# Designing a minibinder for a DUF5615 domain-containing protein

A lone tyrosine, on a loop near a strand rich in arginine and lysine, is the only aromatic residue at this site on a DUF5615 domain-containing protein from Cytophagales.

Target sequence: MTFLADENFPVTAFRLLLESGFDIKHIAFDMPSITDVDVTELAIKENRIILTFDGDYGTLIFKFGYRPLGVVYFRLQNITAAEPAYIVRNLMKEGYELVNMHTVVENDKIRQRRIQ

Starting minibinder, 68 residues: MKPRRRFRLVAGTLPASDPSAVRELTRQAEALVAEVARRLNAEVLSAEVEWRKDDKGRLLATVNIEVQ

Predicted structure:
């Protein structure tokens, strides 16, 4: 399972996932102006699950028909820069399906909708 | 065009410590969505599973369904 972290995903969390052996890329610094559409098209091309703090990917998927491998949208408050890495690891450990899913992580719940 | 209908239904609950809980509750949520669509003779526009852990260590799966 492979991941693409968008520009707002904390670098600390990216490094922790990379050190844990995840196949993960982060939007390169030389792509600072790419749009959510561009990120989505790259994720489709490379067959990667998007990790993001941006809520706009749901619209791209459910209204405009983009079909990335999956999305994990962190809709969280009062968290450390490392916590998104621990959350990804726990989703995997607890058996949540991330492939073909738009997953929203909130402080007290997880919401999942199948990408179709 | 038919009117849209929305439902919020509990699919089930299992101990969060059960390693199969997410898989089994996913199966139950999917079965519930299919049953609602069949009984209403309706097309599913969206189905969302909401996962919560309660203070007793249970994993609760709730489904939010929209049909037309």
């Amino acid at each position: 399972m492979t991941f693409l972290a968008d520009e707002n995903f904390p670098v600390t969390a990216f490094r922790l996932l990379l050190e844990s052996g995840f196949d993960i890329k982060h939007i390169a610094f030389d792509m600072p102006s790419i749009t959510d559409v561009d990120v989505t098209e790259l994720a489709i091309k490379e067959n990667r699950i998007i990790l993001t703090f941006d809520g706009d990917y749901g619209t791209l998927i459910f209204k405009f028909g983009y079909r990335p491998l999956g999305v994990v949208y962190f809709r969280l408050q009062n968290i450390t820069a490392a916590e998104p890495a621990y959350i990804v690891r726990n989703l995997m450990k607890e058996g949540y399906e991330l492939v073909n899913m738009h997953t929203v992580v909130e402080n007290d719940k997880i919401r999942q909708r199948r990408i179709q | 065009m038919k009117p849209r209908r929305r439902f919020r239904l509990v699919a089930g609950t299992l101990p969060a410590s059960d390693p199969s809980a997410v898989r089994e509750l996913t199966r139950q949520a999917e079965a519930l969505v299919a049953e609602v669509a069949r009984r209403l003779n309706a097309e599913v526009l969206s189905a969302e599973v909401e996962w919560r852990k309660d203070d007793k260590g249970r994993l609760l799966a709730t489904v939010n369904i929209e049909v037309q």

The binder's second strand pairs with the target's strand through backbone hydrogen bonds to Ile110 and Gln112, while its first helix rests against the target loop carrying Tyr96. All structures and binding effects described here are predicted by computation, not measured. Each design mutates the current lead, the best binder so far, which at first is the starting sequence.

## Design 1

Problem: What do V49Y and W51F, both on the binder's second strand, do to computed binding?

Solution: The pair is predicted to be neutral and is not kept. Both positions retain their backbone hydrogen bonds. The smaller Phe51 still lies against the target's Tyr96 but gives up tryptophan's side-chain contacts with Ile110 and Gln112, which suggests that those are dispensable here.

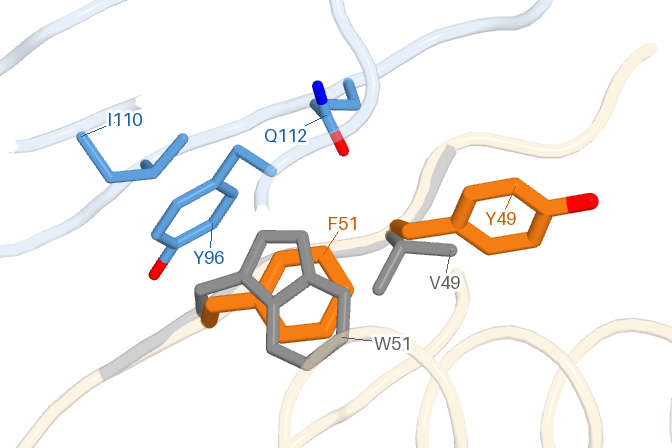
W51F and V49Y, with old side chains in gray, new ones in orange and the target's Tyr96, Ile110 and Gln112 in blue. The close-ups each come from a single predicted structure, whose polar contacts are dashed; the text goes by what most predictions agree on, which may be fewer bonds.

## Design 2

Problem: How do S46I, W51L and K53Y on the second strand fare together with L59V on the third?

Solution: Computed binding goes down. Ile46 gains contact with the target's Arg113, and Tyr53 trades a salt bridge to Glu94 for hydrogen bonds to Glu94, Tyr96 and the Asp108 backbone. Binder positions 51 and 59 both lose touch with Tyr96. The new contacts may not repay the lost charge pair and ring packing, though no single mutation can be blamed.

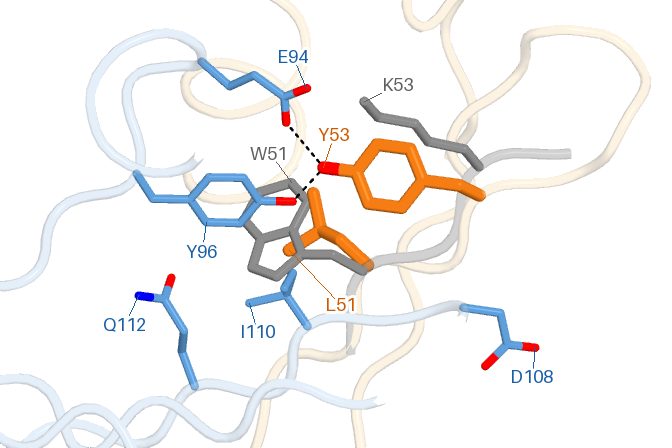
W51L and K53Y with the target's Glu94, Tyr96, Asp108, Ile110 and Gln112.

## Design 3

Problem: What follows from V67L, on the binder's third strand?

Solution: Computed binding holds steady, and the current lead stays. Neither valine nor the longer leucine makes lasting contact with the target, so this conservative swap probably has little to act on.

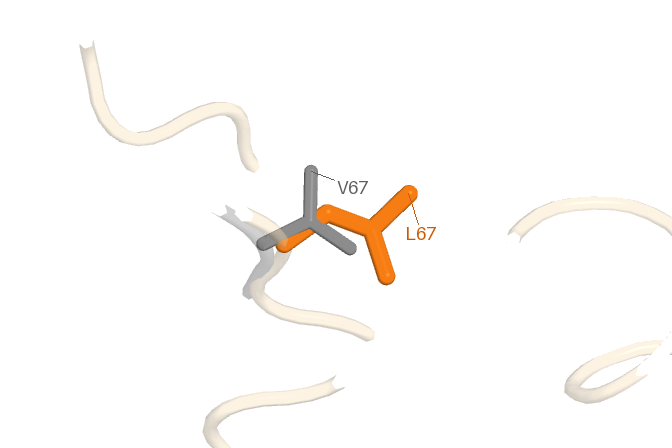
V67L, with no target residue near enough to draw.

## Design 4

Problem: How does the second strand respond to V49Y with the charge reversal R52E?

Solution: The modelled interface deteriorates. Glu52 stays against the target's Lys109 and removes a repulsion between positive charges, but arginine's salt bridge to Asp108 disappears. Tyr49 keeps its backbone bond to the target's Gln112, while the binder's Trp51 stops packing against that residue. The lost bridge is a plausible cause, although R52E is not tested alone.

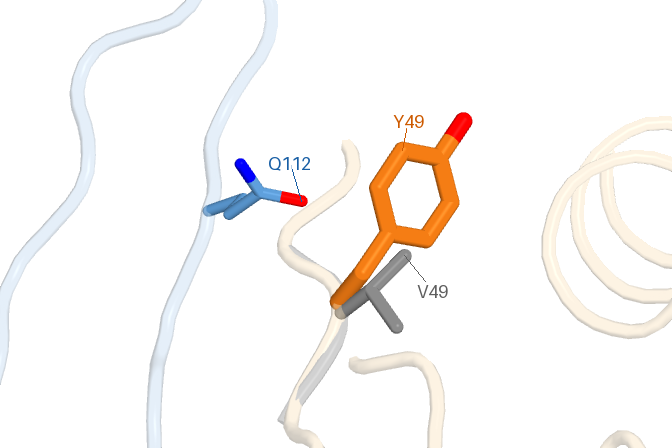
V49Y beside the target's Gln112.

## Design 5

Problem: What comes of enlarging two hydrophobic side chains, with V22M on the first helix and A47I on the second strand?

Solution: This design scores level with the current lead and is set aside. Met22 keeps contact with the target's Tyr96 but not Gly95, and Ile47 only grazes the target strand. The binder's Glu30 also loses its salt bridge to Arg114, at no evident net cost.

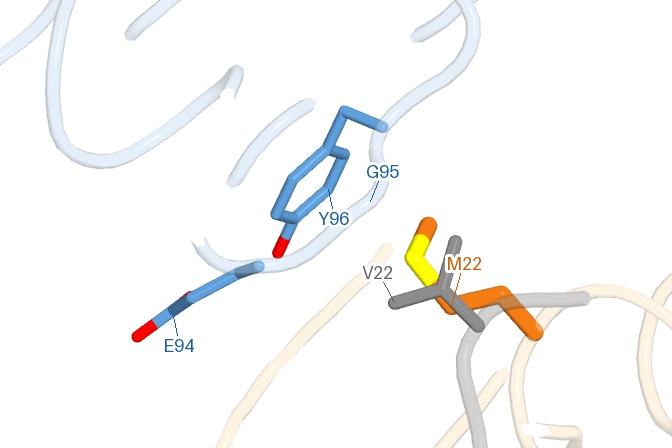
V22M with the target's Glu94, Gly95 and Tyr96.

## Design 6

Problem: What happens when E48Y replaces an acid on the second strand with an aromatic ring?

Solution: The mutation is predicted to be deleterious. Glu48 both lies along the target's Arg111 and forms a salt bridge with it. Tyrosine rests against Arg111 and Arg113 but carries no charge, so broader contact apparently cannot replace the ion pair.

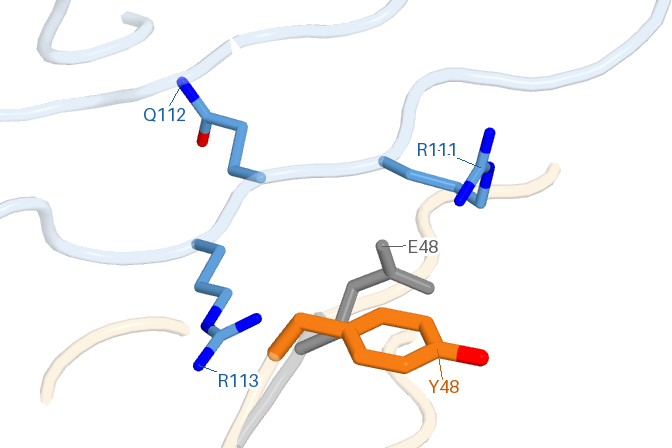
E48Y with the target's Arg111, Gln112 and Arg113.

## Design 7

Problem: What is the effect of F7Y, V49L, W51M and A61G, spread across the binder's three strands?

Solution: The set is expected to make no real difference and is not adopted. Positions 7 and 61 have no stable target contact, and Leu49 preserves the backbone bond to Gln112. Met51 sheds tryptophan's other side-chain contacts but keeps the target's Tyr96 and the backbone bond to Ile110, suggesting that a flexible hydrophobic chain can stand in for the ring.

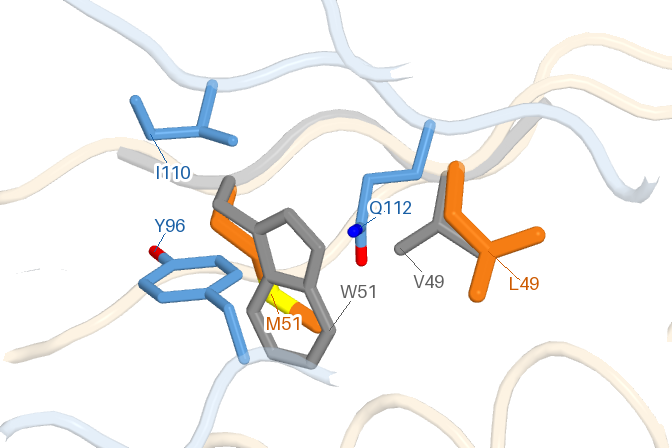
W51M and V49L with the target's Tyr96, Ile110 and Gln112.

## Design 8

Problem: Where do L45M, A47G, E50D and W51F, all on the second strand, leave the binder?

Solution: It scores below the current lead. Met45 and Gly47 only brush the target, Asp50 keeps the salt bridge to Lys109, and Phe51 behaves as in design 1. The contacts offer no clear explanation, though glycine's flexibility might loosen the pairing strand.

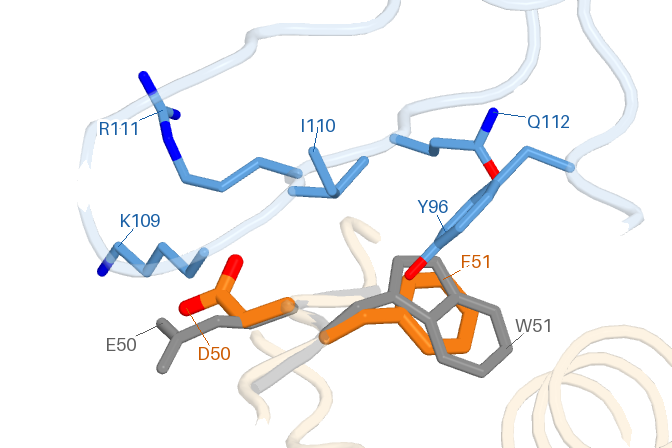
W51F and E50D with the target's Tyr96 and Lys109 through Gln112.

## Design 9

Problem: What does E48D do, keeping the charge while shortening the side chain by one carbon?

Solution: Computed binding goes down sharply. Asp48 loses both the salt bridge and the packing with the target's Arg111, touching Arg113 instead. The binder's Val22 also slips off Gly95, and its Trp51 no longer packs against Gln112. Negative charge seems useful here only with enough reach to meet Arg111.

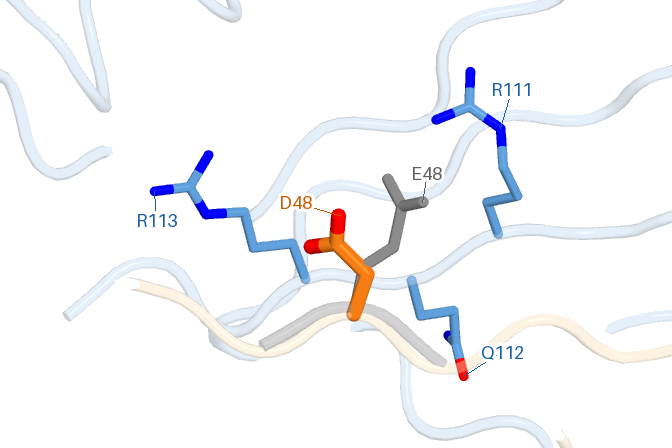
E48D with the target's Arg111, Gln112 and Arg113.

## Design 10

Problem: How does E24A on the first helix fare with E43R, A47V and W51M on the second strand?

Solution: The modelled interface improves, and this design becomes the current lead. Ala24 and Arg43 make no lasting target contact, Val47 remains peripheral, and Met51 keeps the target's Tyr96 and the backbone bond to Ile110. No new contact explains the gain. Valine's preference for strands might steady the binder, but the credit belongs to the whole set.

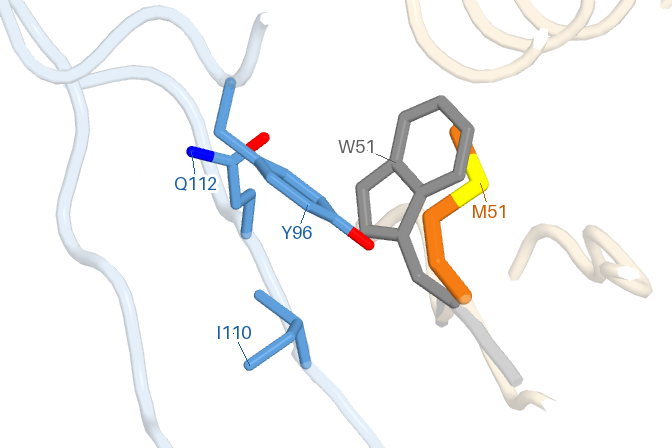
W51M with the target's Tyr96, Ile110 and Gln112.

## Design 11

Problem: What results from V22A on the first helix with V49L on the second strand?

Solution: Computed binding goes up, and both mutations join the current lead. The smaller Ala22 keeps the target's Tyr96 while dropping a contact with Glu94, and Leu49 retains the backbone bond to Gln112. Elsewhere, the binder's Arg27 gains a salt bridge to Glu97, though it also nears the positive Arg114. The pair may let the helix settle differently against the target.

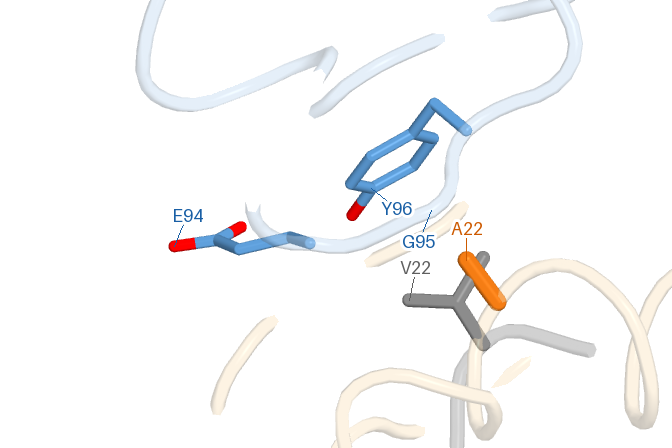
V22A with the target's Glu94, Gly95 and Tyr96.

## Design 12

Problem: How does the second strand take a hydrophobic side chain through E48L?

Solution: The mutation is expected to hurt. Leu48 still lies along the target's Arg111 but cannot form the salt bridge, and the binder's Glu50 loses its packing against Lys109. As with tyrosine, contact without charge appears insufficient.

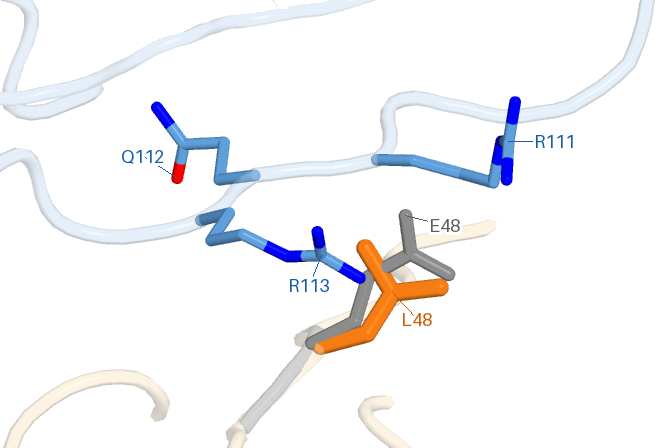
E48L with the target's Arg111, Gln112 and Arg113.

## Design 13

Problem: What happens with E30M on the first helix and R52N on the second strand?

Solution: The design scores far below the current lead. Before the change, Glu30 pairs with the target's Arg114 and Arg52 with its Asp108. Afterwards the binder cannot be placed reliably, so its new contacts are unknown. Removing both charges may be too much, since neither replacement can form a salt bridge, but their effects cannot be separated.

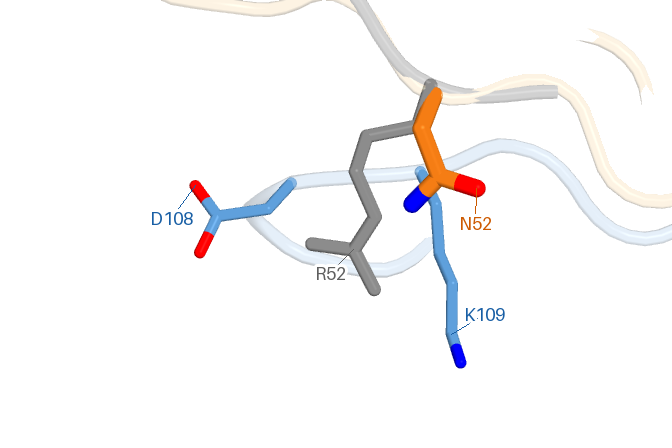
R52N with the target's Asp108 and Lys109.

## Design 14

Problem: What do S20R and A34E do by adding charges to the first helix?

Solution: Together they are predicted to be deleterious. Neither position holds a stable contact with the target before or after, so the contacts leave this result unexplained.

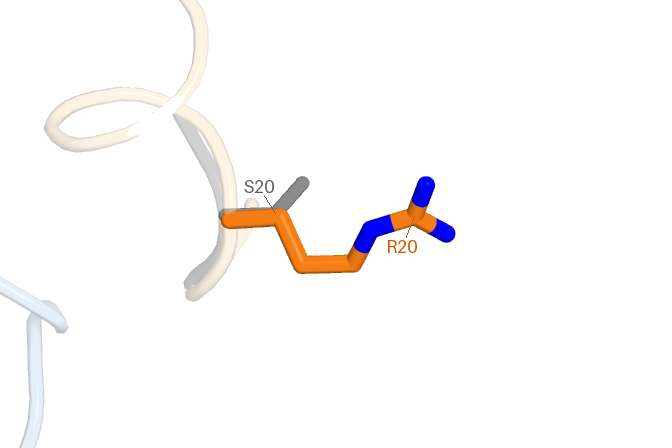
S20R, with no target residue within drawing range.

## Design 15

Problem: How does the binder respond when V10P puts a proline in its first strand?

Solution: The mutation is predicted to be beneficial and enters the current lead. Position 10 has no lasting target contact as either residue, but the binder's Arg23 gains a hydrogen bond to the backbone of the target's Gly95. Proline restricts the main chain and may act indirectly, by adjusting how the helix sits.

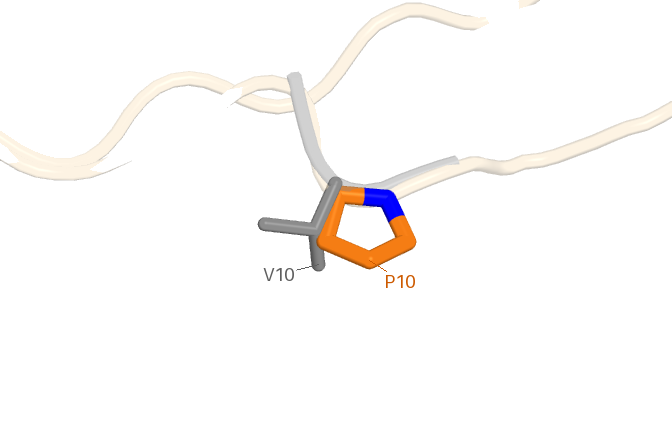
V10P, with no target residue close enough to show.

## Design 16

Problem: What follows when E48Q swaps the second-strand acid for an amide of similar size?

Solution: Computed binding goes down. Gln48 still touches the target's Arg111, but a hydrogen bond replaces the salt bridge and the current lead's contact with Arg113 is lost. The bond from the binder's Arg23 to Gly95 also disappears. Since glutamine matches glutamate's length, the missing charge is the likely cause.

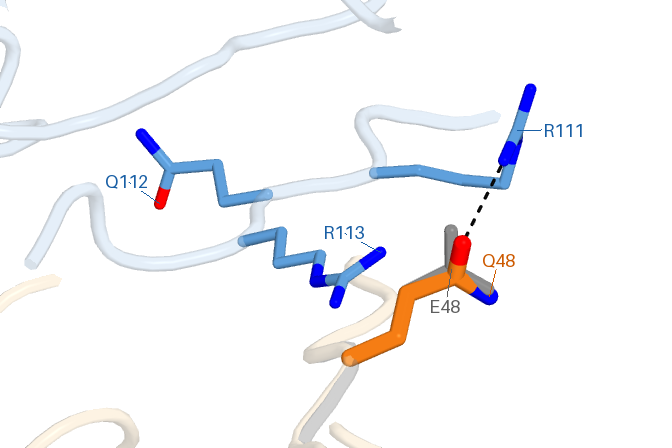
E48Q with the target's Arg111, Gln112 and Arg113.

## What this target wants from a binder

The best overall is design 15, which carries V10P, V22A, E24A, E43R, A47V, V49L and W51M. Its predicted binding is far above that of the start, and its interface is modelled with confidence.

Final sequence: MKPRRRFRLPAGTLPASDPSAARALTRQAEALVAEVARRLNARVLSVELEMRKDDKGRLLATVNIEVQ

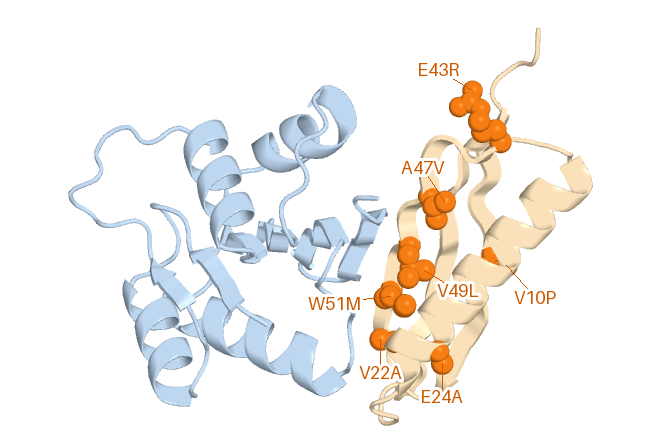
The final complex, with the target in pale blue, the binder in pale orange and side chains that differ from the start as orange spheres.

The predictions favor a strand whose backbone, at positions 49 and 51, pairs with the target's Gln112 and Ile110. The clearest side-chain preference is glutamate at binder position 48, which appears to have both the charge and the reach for Arg111. Further salt bridges join the binder's Glu50, Glu30, Lys53 and Arg23 to the target's Lys109, Arg114, Glu94 and Glu97, respectively. Around the target's Tyr96, modest hydrophobic side chains such as Ala22 and Met51 appear sufficient.

The predictions disfavor shortening or neutralizing Glu48. Less certainly, because the mutations come in groups, they argue against replacing Arg52, especially along with Glu30, and against losing position 51's contact with Tyr96. Residues away from the target also shift computed binding in both directions, so they should not be assumed free to change.